User: Which surface of NrdH-redoxin from Chloroflexota does this nanobody cover?

Target: MARSFPVGRVDLSKEVVKLRKVKLYALSTCGWCRKTKRFLDANNVDYEYEYVDLLTGNDKVRALAEVEQYNPRKSFPTVVVQNGDTHVVIGYKESRLREVLGL

Starting binder: QVQLQESGGGLVQPGGSLRLSCAASGRTSSRSTEGWFRQAPGKGREFVASIRLRTGRTDYTDSVKGRFTISRDNAKNTMYLQMNNLKPEDTATYYCARIDSNSRIRYEYQADHWGQGTQVTVSS

Modelled complex:
């Protein structure tokens, strides 16, 4: 009598999503940045964002350095998703965002 | 059409406690984040705490972690800030704020709606 081996697996996808960090670097005057933000909101993504053009002092210096680390061209929008690995989405790219965010 | 009204401010001795309330009226959405900012004389408004309405996820500025607790009663459309172990440096006008977004609130420019403010004074 053949006995199938039960496939026991721990679903780690929920734990990774809960630890996931999503950050949108944007400009307040940028239409594609606003579209990206609307996309994140419409898909109920937990995230944080900064309008780099509205930051001042050390916050602006830090934010620009962070953007340059992920996107040397310092273009906007730039979305960084960290879930154990780092994924960077430059520009308004819905298909890429859905893929990276598991939507 | 969202209106926010703070209450619960006052004078308290160091080490004391206060609970602030922020009642929201008008149309609300579960895709909102509410929070508290404070402004000491001569300074800008600084972030204190926030709560995301859909998930209940909270965020705090470092100087208040372990002392302040943000919460929300969705049935009453009211947000609270429980402030324990108050210090003189907590003296400020406290404002509630709301953004129509699932994002974290960190900066004054992110808020779409503001309350009128309530004074908290921590003094001997």
């Amino acid at each position: 009598m053949a006995r199938s081996f039960p496939v026991g697996r721990v679903d780690l996808s929920k734990e990774v999503v809960k630890l996931r960090k999503v950050k949108l670097y944007a400009l307040s005057t940028c239409g594609w940045c606003r579209k990206t933000k609307r996309f994140l909101d419409a898909n109920n993504v937990d995230y944080e964002y900064e309008y780099v053009d509205l930051l001042t002092g050390n916050d602006k210096v830090r934010a620009l350095a962070e953007v340059e680390q992920y996107n040397p061209r310092k273009s906007f929008p730039t979305v960084v998703v960290q879930n154990g690995d780092t994924h960077v989405v430059i520009g308004y790219k819905e298909s890429r965002l859905r893929e990276v965010l598991g939507l | 059409q969202v209106q926010l009204q703070e209450s619960g401010g006052g004078l308290v001795q160091p080490g004391g406690s206060l609970r602030l309330s922020c009642a929201a009226s008008g149309r609300t959405s579960s895709r909102s984040t509410e929070g508290w900012f404070r402004q000491a004389p001569g300074k800008g408004r600084e972030f204190v705490a926030s709560i995301r309405l859909r998930t209940g996820r909270t965020d705090y500025t470092d100087s208040v972690k372990g002392r302040f607790t943000i919460s929300r009663d969705n049935a009453k459309n009211t947000m609270y800030l429980q402030m324990n172990n108050l210090k003189p440096e907590d003296t400020a006008t406290y404002y509630c704020a709301r953004i129509d977004s699932n994002s974290r609130i960190r900066y004054e420019y992110q808020a779409d709606h503001w309350g009128q403010g309530t004074q908290v004074t921590v003094s001997s």

Reply: It covers the target's strand from E48 to Y51, the preceding loop from N44 to Y47, and nearby residues including K37, D41, L54 and L55, mostly through CDR3. Numbering is sequential along each chain, not an antibody scheme. Structures and binding changes alike are computed for each variant, not measured.

User: The first trial is R104K/Y107T. Binder R104 forms a salt bridge with target E48 and a backbone hydrogen bond with Y47. Binder Y107 hydrogen-bonds to target E50 and R62 and rests against E50 and L55. Is binding worse or better?

Reply: Far worse, by prediction. No reliable pose emerges. Lysine keeps the charge, while threonine lacks tyrosine's reach, so I suspect the lost ring, though neither substitution is isolated.

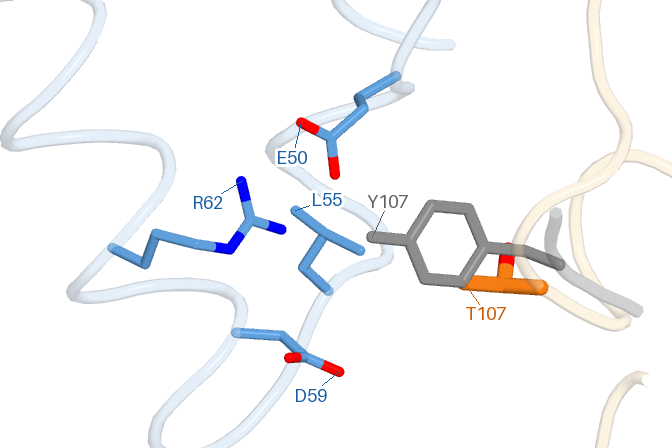
Y107T is shown with the old side chain gray, the new one orange, and target E50, L55, D59 and R62 blue. Each close-up shows one of several predicted models, with close polar atoms joined by dashes; the discussion ignores those that don't recur across predictions.

User: In I99Y/Y109G, the isoleucine being replaced touches target Y49, and the tyrosine lies against target Y51 and L54, hydrogen-bonding to Y51's backbone. Does this strengthen or weaken the complex?

Reply: It weakens the predicted complex. The binder sits differently, and neither new residue keeps a stable contact. Glycine probably cannot replace the ring's packing, and the added bulk at 99 may also contribute.

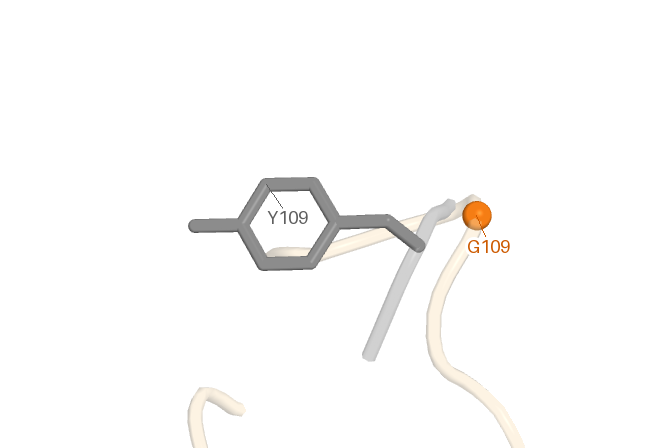
Y109G is shown with the old binder superimposed on the new pose.

User: D100E/R104Y changes binder D100, which grazes target D41, and R104, which bonds to target Y47 and E48. Does this variant bind less well than the baseline, the best design so far?

Reply: No, about as well in the prediction, so it is not kept. Binder E100 has no lasting contact, while Y104 retains the backbone bond and lies against target D46, Y47 and E48. That packing may offset the lost salt bridge.

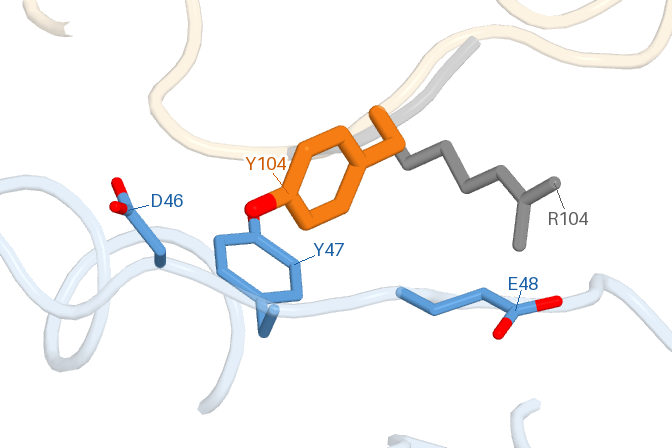
R104Y is shown with target D46, Y47 and E48.

User: R54Y replaces a CDR2 arginine that touches target N44 and hydrogen-bonds to its backbone. Is binding worse or better?

Reply: Neither; predicted binding is about unchanged, and the baseline stays. The tyrosine only brushes target N44, which binder R31 now touches, suggesting that the original contact is dispensable.

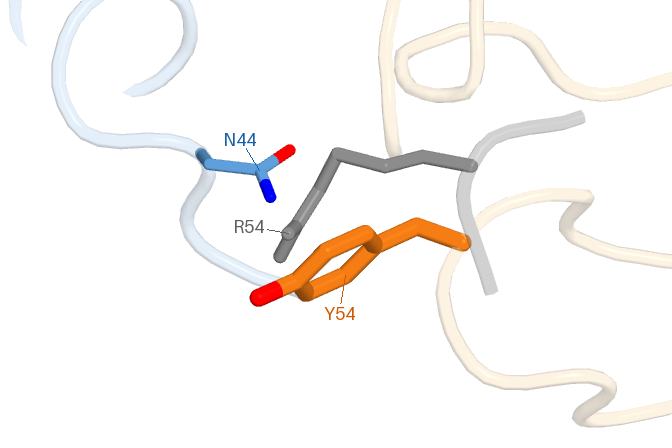
R54Y is shown with target N44.

User: S32G/E34M alters CDR1 residues with no stable target contact. Does it strengthen or weaken the complex?

Reply: It strengthens the modelled complex and becomes the baseline. Neither new residue engages the target, but binder N102 and S103 gain hydrogen bonds to target Y47's backbone as binder R104 loses its own. CDR1 may be influencing how CDR3 settles.

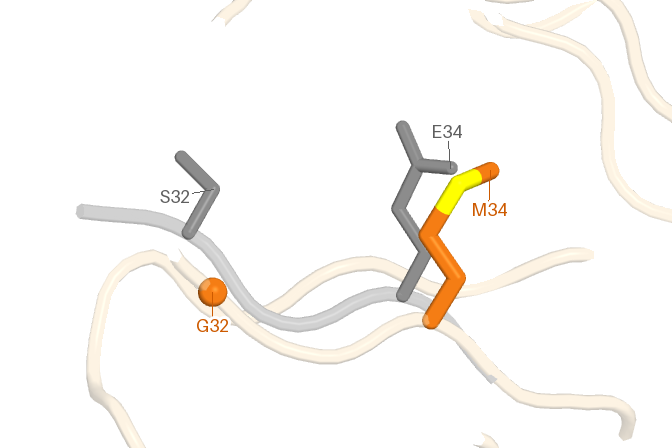
S32G/E34M is shown in close-up.

User: Y107V/Y109R removes the tyrosines that together cover target E50, Y51, L54, L55, D59 and R62. Does it bind less well than the baseline?

Reply: Yes, predicted binding is far poorer, with no dependable pose. Valine is short and arginine flexible and charged, so probably neither reproduces a ring's broad packing surface.

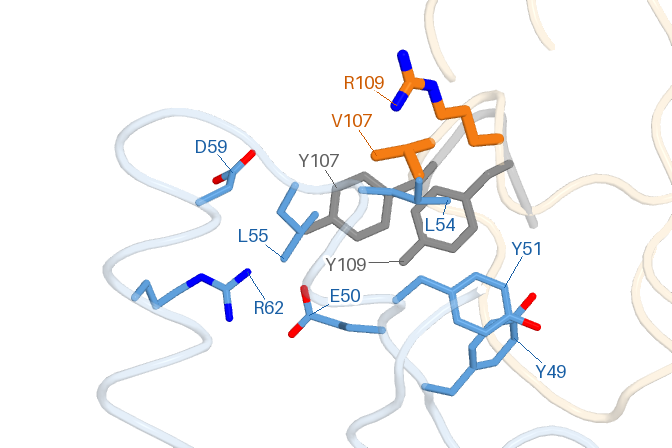
Y107V/Y109R is shown with target Y49, E50, Y51, L54, L55, D59 and R62.

User: In S101T/Y109L, the original serine hydrogen-bonds to target K37, D41 and Y47, and the tyrosine contacts target Y51, L54 and L55. Is binding worse or better?

Reply: Far worse, as computed, and the binder cannot be placed confidently. Threonine's extra methyl may crowd a polar site, or leucine may cover too little of the tyrosine's patch.

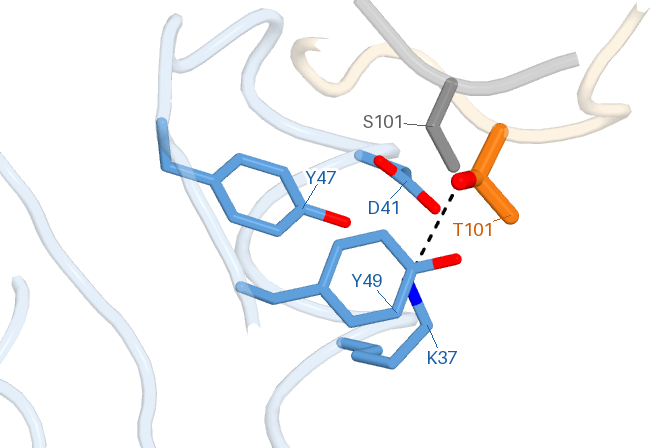
S101T is shown with target K37, D41, Y47 and Y49.

User: R31N/M34E changes binder R31, which hydrogen-bonds to target N44, and M34, which has no regular contact. Does it strengthen or weaken the complex?

Reply: It weakens it in the prediction. Binder N31 still bonds to target N44, but the bond to target Y47's backbone shifts from binder S103 back to R104. Restoring glutamate may partly undo the earlier rearrangement, though R31N could share the blame.

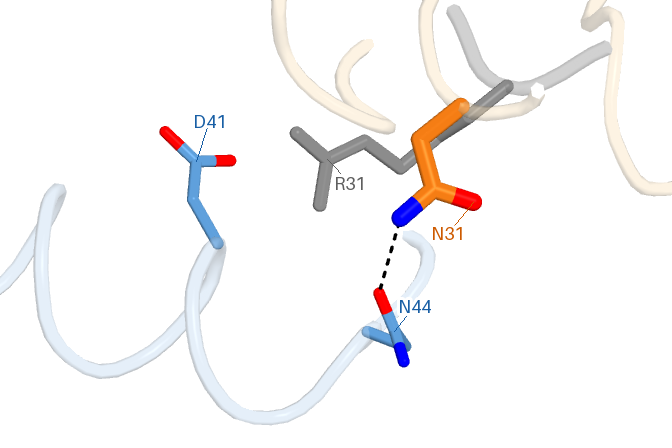
R31N is shown with target D41 and N44.

User: R31T/Q110P replaces that same arginine and binder Q110, which leans on target Y49 and hydrogen-bonds to its backbone. Does it bind less well than the baseline?

Reply: Yes, far less well by prediction, leaving no trustworthy pose. Proline lacks glutamine's amide and restricts the backbone, a plausible cause that cannot be separated here from R31T.

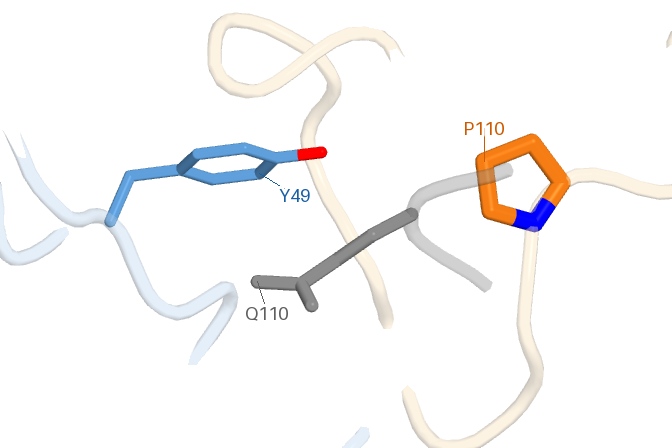
Q110P is shown with target Y49, the variant overlaid on the earlier design's pose.

User: N102Y/S103F changes residues that both hydrogen-bond to target Y47's backbone. The asparagine also touches target D46, and the serine target Y47 and Y49. Is binding worse or better?

Reply: Predicted binding is far worse. Binder Y102 meets target N44, and F103 meets target K37, Y47 and Y49, but those backbone bonds disappear, as does binder S101's bond to target K37. Bulky rings seem to disrupt a close polar fit.

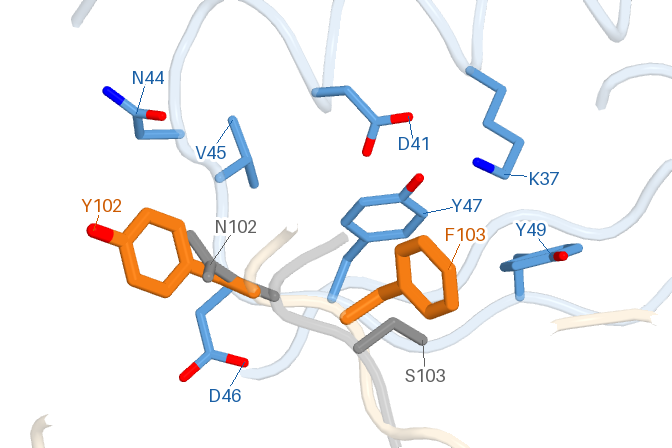
N102Y/S103F is shown with target K37, D41, N44, D46, Y47 and Y49.

User: S103G removes that serine's side chain from beside target Y47 and Y49. Does it strengthen or weaken the complex?

Reply: It does neither in the model, and is not kept. Glycine only skims target D41, Y47 and Y49, while binder R31 and R54 gain contacts with target D41 and N44, respectively. Smallness may matter more here than the hydroxyl.

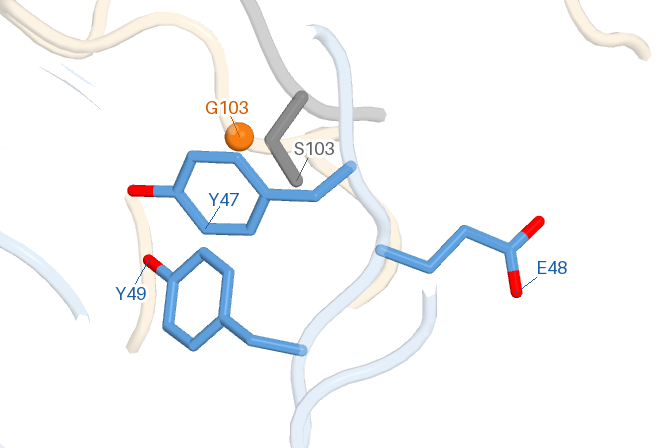
S103G is shown with target Y47, E48 and Y49.

User: T33S trims a CDR1 residue with no persistent target contact. Does it bind less well than the baseline?

Reply: No, it is predicted to bind better, and is carried forward. The serine has no stable contact either, but binder N102's backbone gains a hydrogen bond to target D41. The benefit is presumably indirect, perhaps through loop positioning.

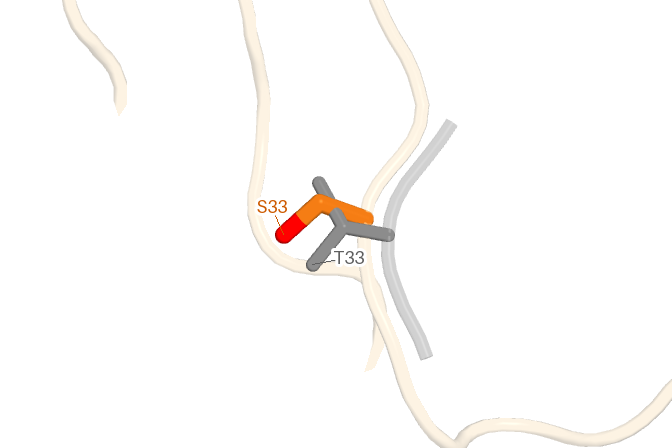
T33S is shown in close-up.

User: In S101G/S103Y, binder S101 starts out bonded to target K37 and D41, and S103 sits against target Y47 and Y49. Is binding worse or better?

Reply: Far worse, in the prediction. Binder Y103 bonds to target K37 and touches Y47 and Y49, but binder G101 hardly reaches target D41, and binder N102 loses its bond there. The ring apparently cannot make up for the disrupted polar network.

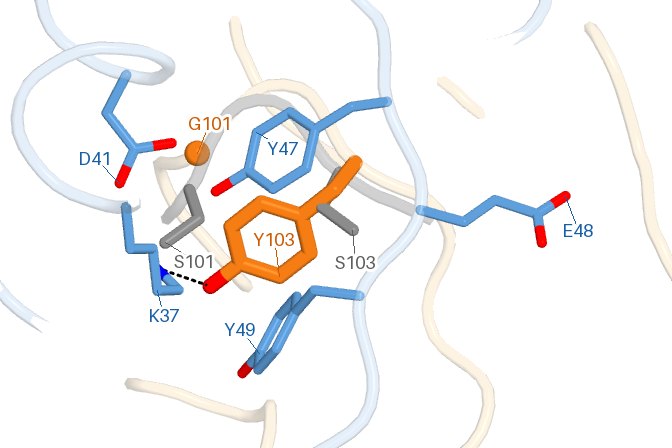
S101G/S103Y is shown with target K37, D41, Y47, E48 and Y49.

User: R52S/Y107R replaces binder R52, salt-bridged to target D46 and bonded to Y47's backbone, and binder Y107, which contacts target E50, L55, D59 and R62. Does it strengthen or weaken the complex?

Reply: It greatly weakens the predicted complex. Binder S52 holds no contact. Binder R107 forms salt bridges with target E50 and D59 but lies near the positive R62. Repulsion and lost ring packing may outweigh those bridges.

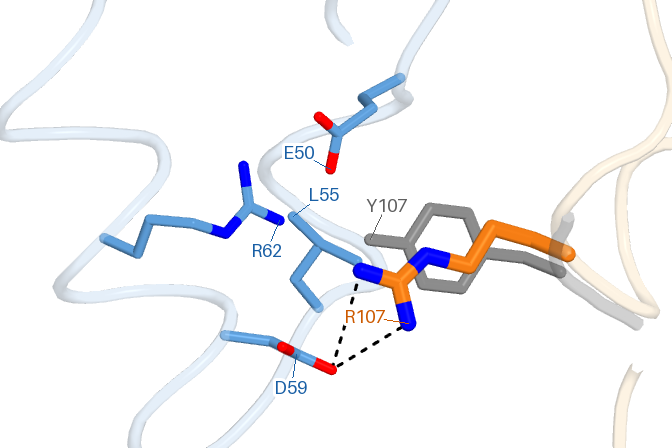
Y107R is shown with target E50, L55, D59 and R62.

User: R52I/I99T also removes the arginine bonded to target D46 and Y47, along with the isoleucine touching target Y49. Does it bind less well than the baseline?

Reply: No, computed binding is better, making this the baseline. Neither new residue holds a target contact. Binder S101 and N102 gain packing against target Y47 and D46, respectively, and binder R104's backbone bonds to target E48, while other contacts lapse. CDR3 may seat better, but the contacts do not clearly explain the gain.

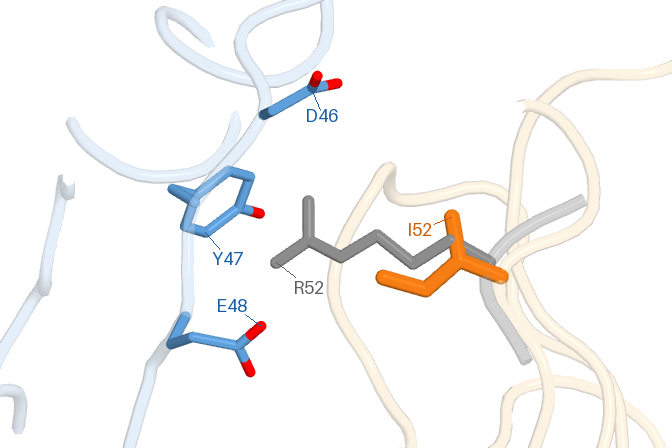
R52I is shown with target D46, Y47 and E48.

User: S103F/Y109L changes binder S103, now against target Y49, and Y109, which spans target Y49, Y51, L54 and L55. Is binding worse or better?

Reply: It is predicted to be far worse, with no convincing pose. Crowding at 103, loss of the ring at 109, or both could be responsible.

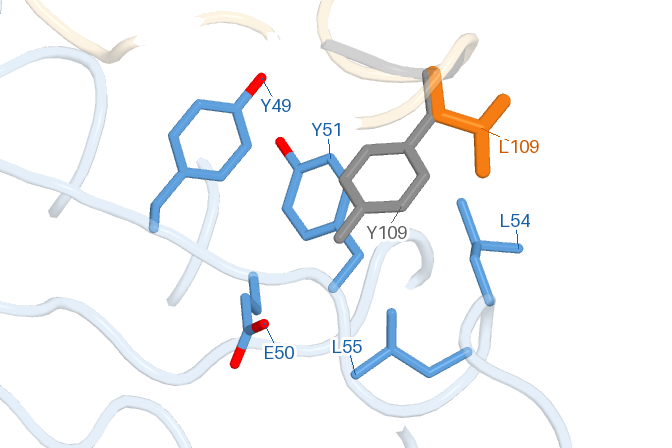
Y109L is shown with target Y49, E50, Y51, L54 and L55, the variant overlaid on the earlier design's pose.

User: R31T/I105L changes binder R31, now just brushing target D41 and N44, and I105, which has no consistent contact. Does it strengthen or weaken the complex?

Reply: It weakens the modelled complex. Neither new residue engages the target. Binder Y107 gains contact with target E50, while Y109 leaves target Y49, an exchange that offers no clear explanation.

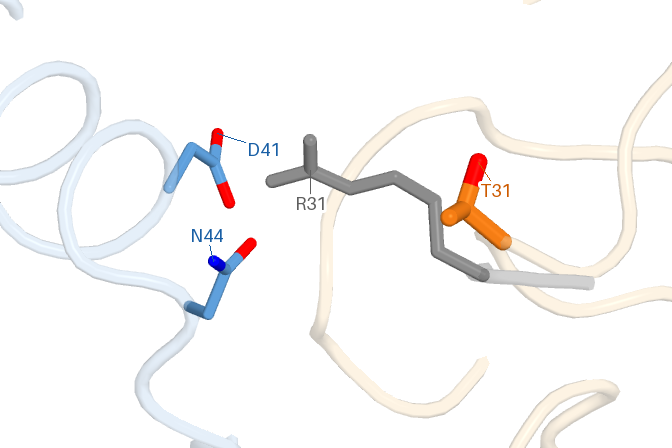
R31T is shown with target D41 and N44.

User: Which design comes out best, and what does this target want?

Reply: The best carries S32G/T33S/E34M/R52I/I99T, with a confidently modelled interface and far better predicted binding than the start.

Best design: QVQLQESGGGLVQPGGSLRLSCAASGRTSSRGSMGWFRQAPGKGREFVASIILRTGRTDYTDSVKGRFTISRDNAKNTMYLQMNNLKPEDTATYYCARTDSNSRIRYEYQADHWGQGTQVTVSS

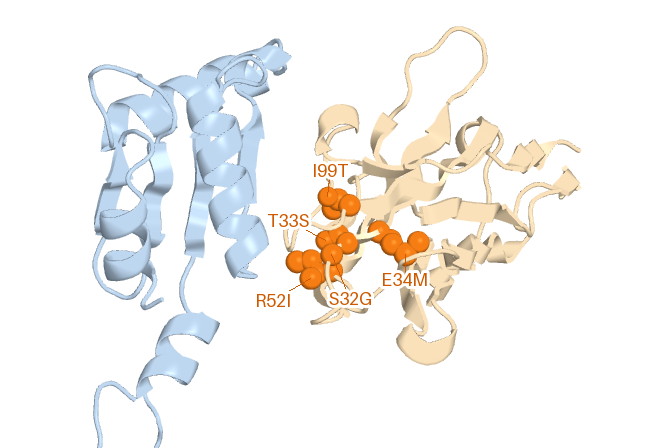
The whole final complex is shown with the target pale blue, the binder pale orange, and side chains that differ from the start as orange spheres.

The predictions favor a CDR3 that fits closely along the target's loop and strand. Binder S101 offers a small hydroxyl side chain to target K37, D41 and Y47, while binder N102 bonds to target D46 and pairs backbones with Y47. Binder position 103 suits serine or glycine, and 104 appears to accept arginine or tyrosine against target E48.

Further along, they favor tyrosine at binder 107, against target L55 and D59, and at binder 109, across target Y49, Y51, L54 and L55. Binder Q110 supplies an amide to target Y49's backbone.

They disfavor losing either tyrosine, replacing binder S101 or R31, placing rings at 102 or 103, and putting proline at 110, although all these warnings rest on paired substitutions. The predicted gains come from keeping the contacting core and adjusting binder positions around it, where the new side chains need not touch the target at all.